User: The target is a DUF2845 domain-containing protein from Colwelliaceae.

Target sequence: MMKYTLVTLCVLALWTESIAAAERERATIRCKGGHVRGGMEKFKVMSICGTPLDSDVVSGADQVKVEKLLYKLKKSPSAPLIIFTFKGGRLFSIVESS

Starting antibody Fv, numbered sequentially along each chain: VH: EVKLLESGPGLVQPSQTLSLTCTVSGFSLTDSEISWVRQPPGKGLEWIAAIFPDGDADYNSALKSRLSINRDTSKSQVFLKMNSLQTEDTAIYFCTRSEGGGDLDYWGPGTMVTVSS VL: DIQMTQSPPSLSASLGDKVTITCQASQDIYDEVAWYQQKPGKAPRQLIRYASDLALGTPSRFSGSGSGRDFSFSISNVASEDIASYYCLQFDDLPTFGAGTKLEIK

Computed backbone of the complex, before any changes:
Amino acid sequence: MMKYTLVTLCVLALWTESIAAAERERATIRCKGGHVRGGMEKFKVMSICGTPLDSDVVSGADQVKVEKLLYKLKKSPSAPLIIFTFKGGRLFSIVESS
Amino acid sequence: EVKLLESGPGLVQPSQTLSLTCTVSGFSLTDSEISWVRQPPGKGLEWIAAIFPDGDADYNSALKSRLSINRDTSKSQVFLKMNSLQTEDTAIYFCTRSEGGGDLDYWGPGTMVTVSS
Amino acid sequence: DIQMTQSPPSLSASLGDKVTITCQASQDIYDEVAWYQQKPGKAPRQLIRYASDLALGTPSRFSGSGSGRDFSFSISNVASEDIASYYCLQFDDLPTFGAGTKLEIK
């Protein structure tokens, strides 16, 4: 009974697409020290954006290393968090998450 | 004390290249973004270029093909070049600083550039 | 590029009035707006940053508000030294200014 109700609420929340569209992929983003672009090395991104709020390493024994860095680049409480995803040490994607 | 000072040629002819220098003091170019903003006589402000602490650059989309921004951090100088000048490029040119947000907090007094045959 | 639509293009006020200038961004720019005062023959001076934060030395009769796309700048108790042009600037992406508002005193 409880599990079914929670699933229903999640489906209704997804129907309000304006909230679900909080994530946006970007080609570039501005940091205090410069621009971040696809293909950049992780240490270059950190040198221009500073220390991330969090980092995570996704490792598979036989797979390309995937690393994620989490940033808050704007002081506004409503401003998005920024997730940089690196594959093989090179920037693969930039995602804004609200 | 933060200061910015523009210098330039004053009068230039159409088709020539504009060269402007912004000399800064009270901060390091490796810590702050420098922008150029221009204002034609009697008109509004137009941002035209920026150079970031790492030396990367941004340009106004409409002007990008004619612009180049560079710097010499040891001399605390930022250089703007604009090719193929036209009379519409007549303006006061300001250099201005941002301390990481992109908003422009300190301004130089500006230098007038007149493009006329 | 992000466009900033500033209104009105000119304003005439009496001493002591409250005046309000608006800027509308073509997309969500959070609070990434600054406001500038430019007196004739002078460089612009930053008055407001991040939509509502007073820049150093800005008198408290100046104020800013807004977020997202719609932003306002107000002068309470307008004085003769407020004769100037006023500009908004968005700095969420490649910076762009509003067209400006010229304030005159009747």

Expert: None of these binders has been made or tested, so every structure and binding effect is a prediction.

User: Is there any binding benefit from VH D54G and A57R with VL D92L?

Expert: None. It's a predicted liability, so the starting design remains the reference. VH D54 in CDR-H2 loses its salt bridge to target K44, its backbone hydrogen bond to G33 and its packing on I48. VL L92 cannot keep the salt bridge to target K74, VH R57 finds no steady partner, and the pose shifts. Removing acids from beside lysines plausibly contributes.

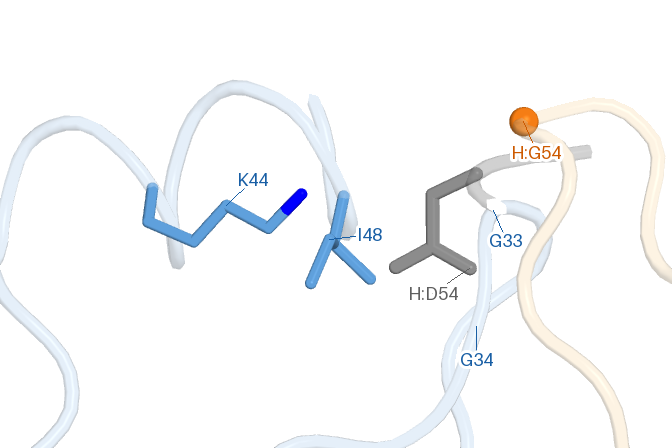
VH D54G beside target G33, K44 and I48, with the old side chain gray, the new one orange and target residues blue. These views use one predicted model apiece and draw its polar contacts as dashes; the text goes by what most predictions agree on, which may be fewer bonds.

User: Are VH D54N and VL Y30G likely to harm binding?

Expert: No, they are likely neutral, and neither is kept. VH N54 still hydrogen-bonds to target G33 but loses K44 and I48. VL G30 in CDR-L1 gives up the tyrosine's packing on target K74 and S78 through P80. New hydrogen bonds in a shifted pose may compensate.

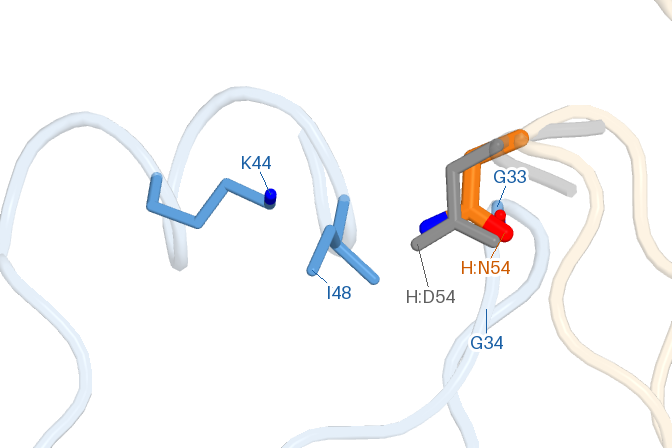
VH D54N with target G33, K44 and I48.

User: Imagine a variant differing only by VH F52L and VL Y30N. How would its affinity compare?

Expert: Predicted affinity is lower than the reference's. VH L52 still lies against target G34 and H35, trading G33 for R30. VL N30 exchanges broad packing for contact with target S76 and a hydrogen bond to S78. Either lost ring could matter.

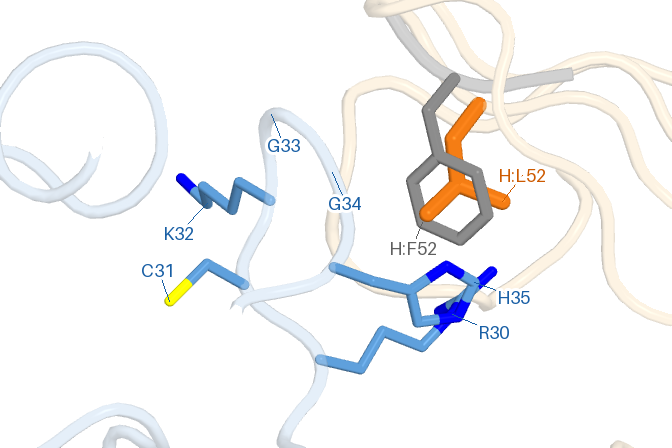
VH F52L with target R30 through H35.

User: Do VH D58S and G100D with VL E32Q strengthen or weaken binding?

Expert: They are predicted to strengthen it, and this becomes the reference. VH S58 drops the contacts with target R30 and H35, VH D100 only grazes K75, and VL Q32 holds K74 by a hydrogen bond instead of a salt bridge. The gain may come from the shifted pose, in which the VH G101 backbone bonds to target K74, and VL D28 and Y30 reach R24.

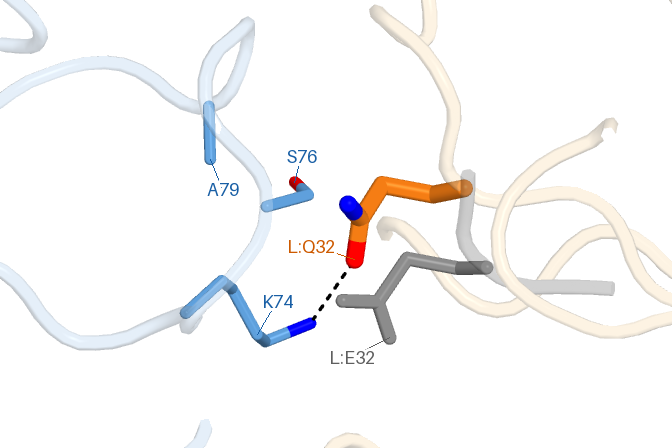
VL E32Q with target K74, S76 and A79.

User: Is binding lost with VL Y30R, Y50F and P95I?

Expert: Yes, predicted binding declines sharply. In the new reference, VL Y30 rests on target R24, P80 and E96 and hydrogen-bonds to E96. Arginine pairs with E96 but sits near R24 and R26, probably meeting repulsion. VL F50 loses contact with target S76, while position 95 still only brushes R30.

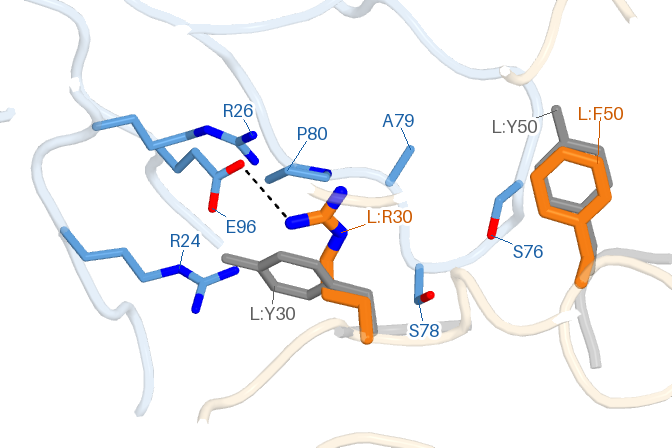
VL Y30R and Y50F with target R24, R26, S76, P80 and E96.

User: Any benefit from VH D56Y, D100R and G101Y?

Expert: None; binding is predicted to suffer. VH Y56 replaces a salt bridge to target R37 with packing on H35 and R37. In CDR-H3, VH Y101 trades the backbone bond to target K74 for one to R30, and VH R100 brings positive charge against K32. The poorer charge match is a likely cause.

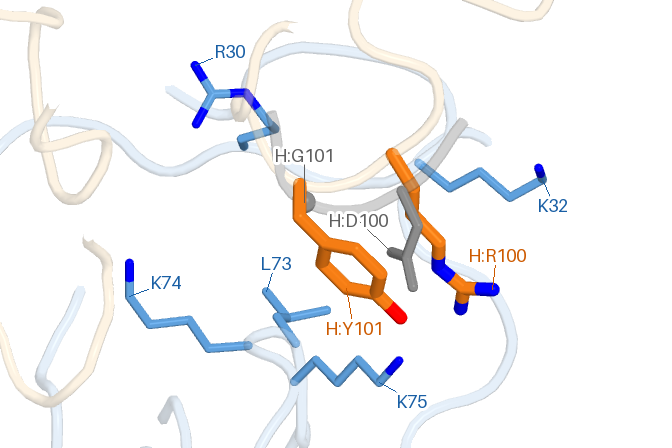
VH G101Y and D100R with target R30, K32, K74 and K75.

User: Are VL Y30I and P95E likely to be harmful?

Expert: Yes, likely harmful. VL E95 turns a glancing contact with target R30 into a salt bridge, but VL I30 keeps only P80, losing R24 and E96. The new charge pair apparently fails to make up for the ring and its hydroxyl.

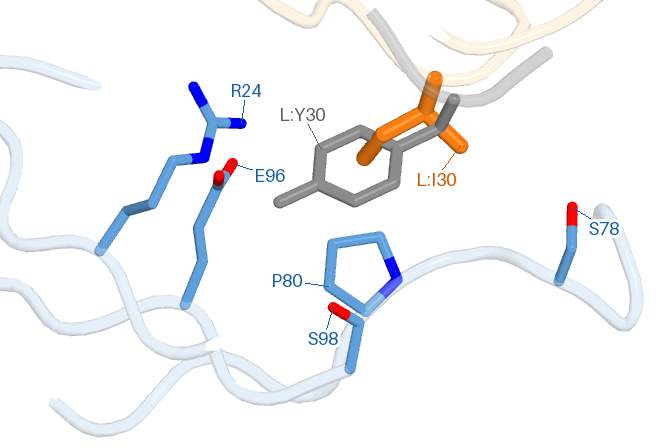
VL Y30I with target R24, P80 and E96.

User: Suppose only VH D56N, VH G102N and VL P95H change. How does affinity compare?

Expert: Modelled affinity is much lower. VH N56 loses the salt bridge to target R37, while VH N102 and VL H95 remain at the fringe of R30. The missing charge may matter, as may lost glycine flexibility, but with new bonds forming elsewhere, the contacts don't explain so large a drop.

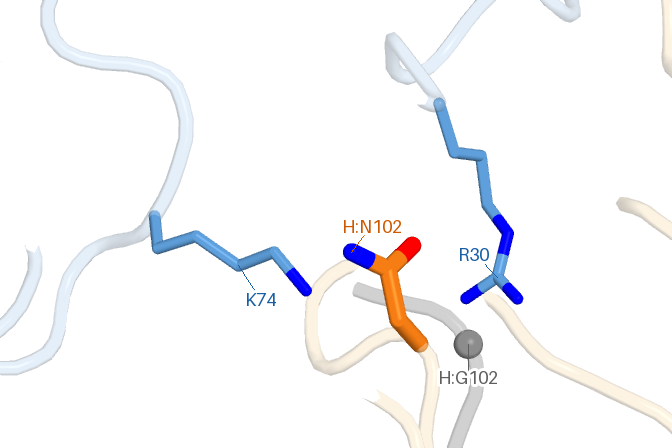
VH G102N with target R30 and K74.

User: Does VH D56N with VL D31W strengthen or weaken binding?

Expert: It is predicted to weaken it greatly. VH N56 turns from target R37 to G33 and K44. VL D31 hydrogen-bonds to target S76 and S78, whereas tryptophan only packs against K74 and S76. The pose shifts and VH D54 loses G33, suggesting that this polar loop accommodates bulk poorly.

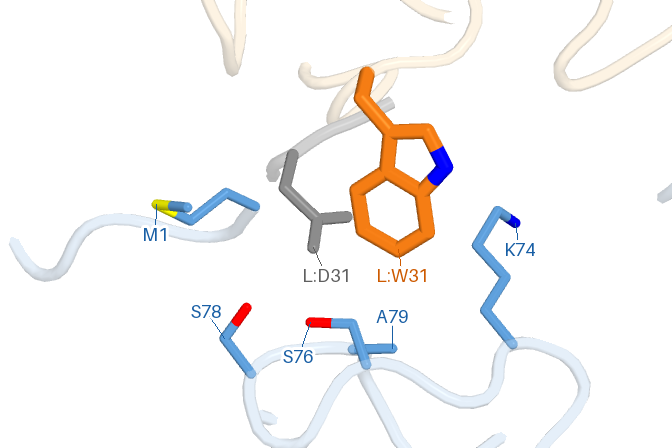
VL D31W with target K74, S76 and S78.

User: Is binding lost with VH D56I, VH E99D and VL Y30D?

Expert: Yes, predicted binding falls steeply. The variant has no reliable modelled pose, so its contacts are unknown. It removes the VH acid that pairs with target R37 and the VL ring that spans R24, P80 and E96, and shortens VH E99, which only skims K32.

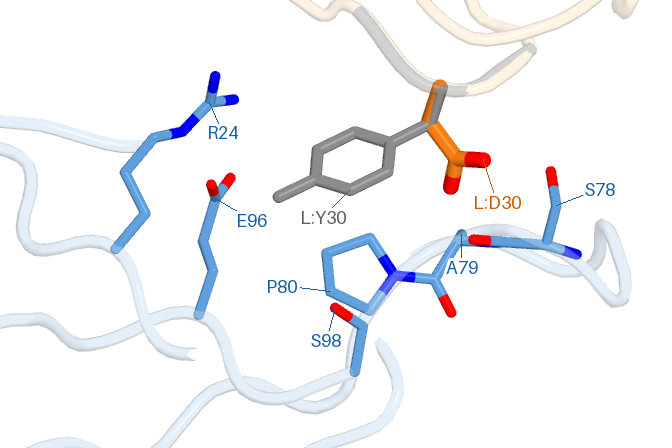
VL Y30D, laid onto the reference pose, with target R24, P80 and E96.

User: Any benefit from VH E33P with VL D28S and D31N?

Expert: None. It's a large predicted liability. VH P33 in CDR-H1 packs on target K32 in place of a salt bridge to R30. VL S28 loses the backbone bond to target R24, and VL N31 swaps the serine hydrogen bonds for one to the K75 backbone. VL Y30 also lets go of target R24 and E96, so the damage seems to spread.

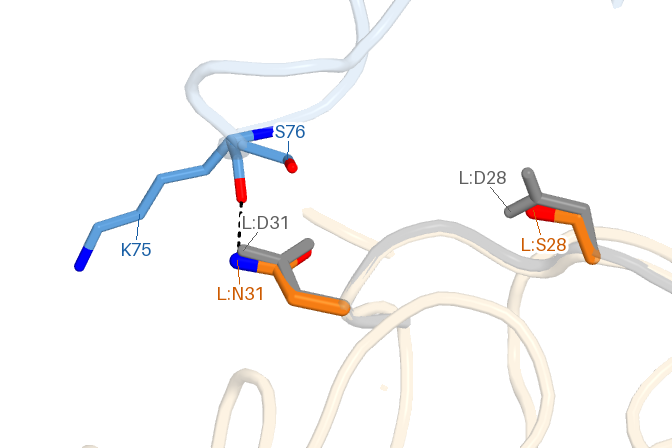
VL D31N and D28S with target K75 and S76, the old binder laid onto the new pose.

User: Are VH D54E, VL Y30D and VL Q32E likely to be harmful?

Expert: Yes, likely very harmful. VL E32 regains its salt bridge to target K74, but VL D30 loses the tyrosine's contacts. The longer VH E54 leaves target G33, K44 and I48 and merely grazes S47 as the pose shifts. Matching charge seems insufficient without matching shape.

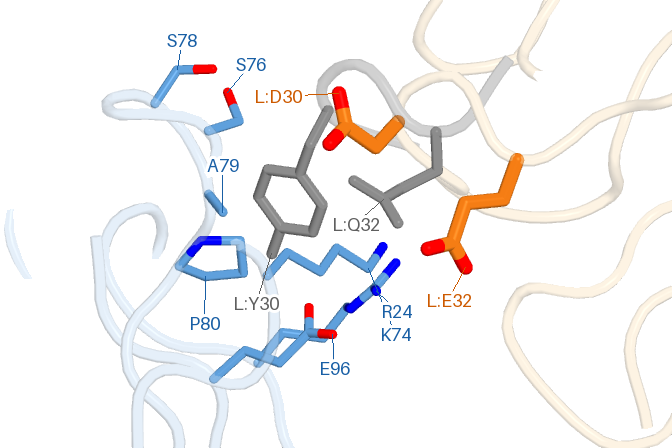
VL Y30D and Q32E with target R24, K74, P80 and E96.

User: Imagine just VL Y30V and D92N. How would affinity compare?

Expert: Predicted affinity is lower. VL D92 in CDR-L3 forms salt bridges with target R24 and R26 but lies near the like-charged E96, and asparagine hydrogen-bonds to them all. VL V30 retains only target P80, making the lost tyrosine the likelier cost, though neither substitution is isolated.

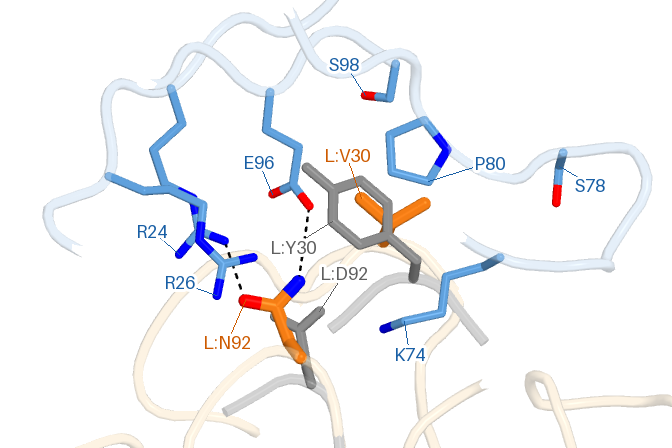
VL D92N and Y30V with target R24, R26, P80 and E96.

User: Do VH I34V and VL D92T strengthen or weaken binding?

Expert: They are predicted to strengthen it, and both carry forward into the reference. VH position 34 has no steady target contact either way. VL T92 gives up its arginine salt bridges and only brushes the target, but removes the repulsion with E96. Meanwhile, the VH E99 and D100 backbones bond to target R30, and VH D100 pairs with K32. Better seating of CDR-H3 may explain the gain.

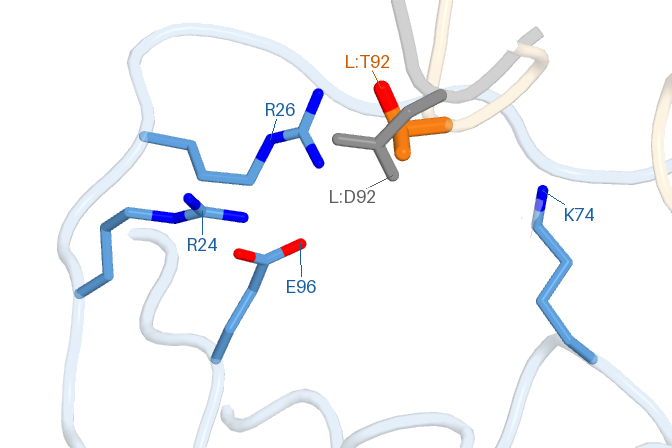
VL D92T with target R24, R26, K74 and E96.

User: Is binding lost with VH D54N and D100S?

Expert: Yes, the predicted decline is large. VH N54 keeps target G33 but loses K44 and I48. VH S100 still touches target K32, without the salt bridge or the backbone bond to R30. VH D54N appeared earlier in a neutral variant, which casts suspicion on D100S, although the background differs.

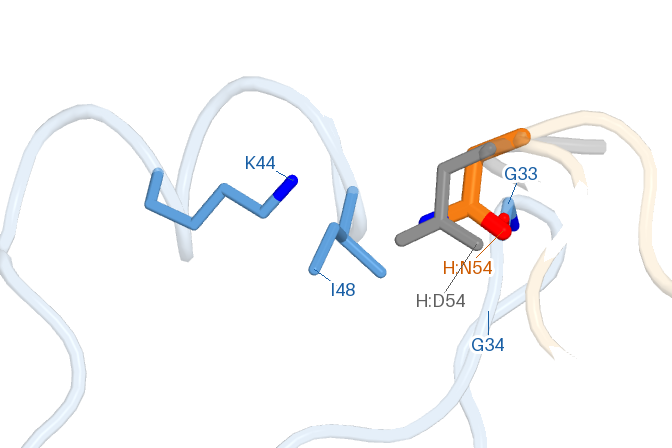
VH D54N with target G33, K44 and I48.

User: Any benefit from VH E33T and G101A?

Expert: None; the predicted cost is heavy. VH T33 loses the salt bridge to target R30, and VH A101 loses the backbone bond to K74. The pose shifts, pulling VH P53 off target K32 and G33. Glycine may permit a loop shape that even alanine disfavors.

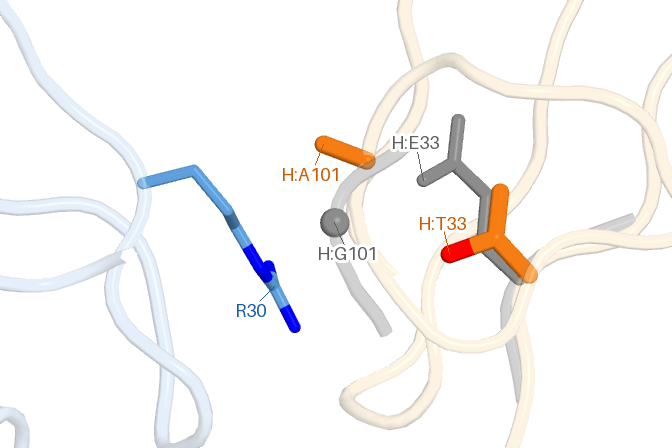
VH G101A and E33T with target R30, the old binder laid onto the new pose.

User: Are VH F52L and VL D93N likely to be harmful?

Expert: Yes, likely very harmful. VH L52 keeps target G34 and H35 but loses R30. VL D93 pairs with target R26, packs on I29 and hydrogen-bonds to T28, H35 and the R30 backbone, while asparagine barely reaches R26 and R30. That network looks like the larger loss.

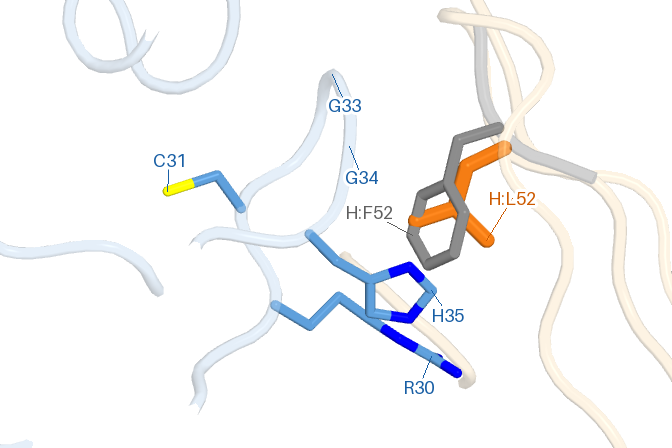
VH F52L with target R30, G34 and H35.

User: Picture a variant with only VH F52Y and S98V changed. How does affinity compare?

Expert: Predicted affinity is higher, and both substitutions are kept. VH Y52 keeps a ring on target G34 and H35, though no longer on R30, and VH V98 grazes R30 just as serine does. The contacts don't explain the improvement.

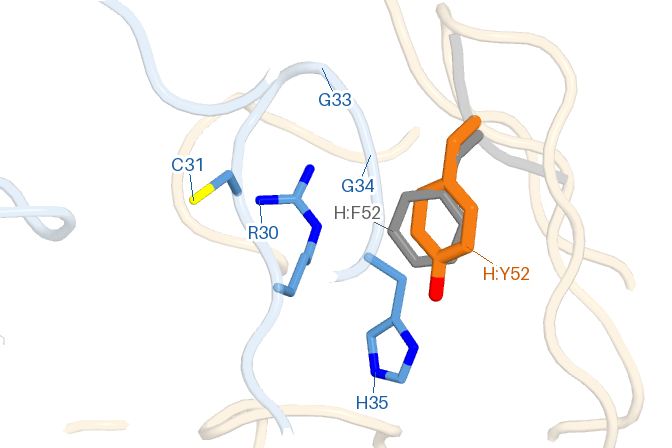
VH F52Y with target R30, G34 and H35.

User: Which design is best overall, and what does this target want?

Expert: That last variant is best, with a confidently modelled interface and far better predicted binding than the start. It carries VH I34V, F52Y, D58S, S98V and G100D, plus VL E32Q and D92T.

Final sequence: VH: EVKLLESGPGLVQPSQTLSLTCTVSGFSLTDSEVSWVRQPPGKGLEWIAAIYPDGDASYNSALKSRLSINRDTSKSQVFLKMNSLQTEDTAIYFCTRVEDGGDLDYWGPGTMVTVSS VL: DIQMTQSPPSLSASLGDKVTITCQASQDIYDQVAWYQQKPGKAPRQLIRYASDLALGTPSRFSGSGSGRDFSFSISNVASEDIASYYCLQFTDLPTFGAGTKLEIK

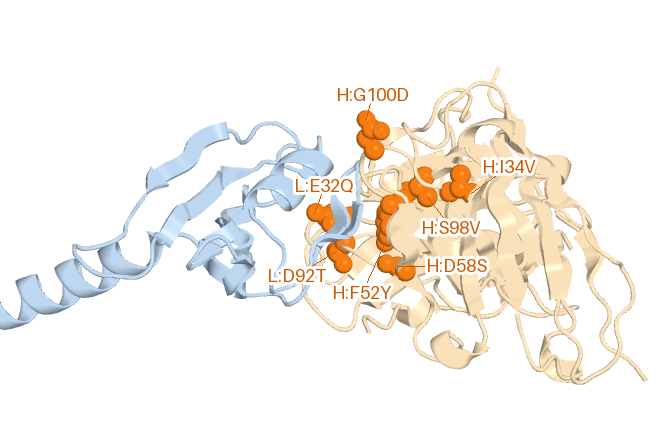
The final complex, with the target pale blue, the binder pale orange and side chains that differ from the start as orange spheres.

Because substitutions come in groups, individual preferences are inferences. The predictions favor well-placed acids against this basic surface: VH E33 for target R30, VH D54 for K44, VH D56 for R37 and VH D100 for K32. They also favor aspartate at VL 31, for target S76 and S78, and at VL 93, for T28, R30 and H35.

Aromatic rings suit VH 52, over target G34 and H35, and VL 30, where tyrosine spans R24, P80 and E96 in the later pose. Glycine suits VH 101, whose backbone bonds to target K74.

More acid is not always better, since the best design has neutral residues at VH 58, VL 32 and VL 92. The predictions argue against arginine beside the target's basic residues, bulk at VL 31, a longer acid at VH 54, and giving up either ring in the final pose.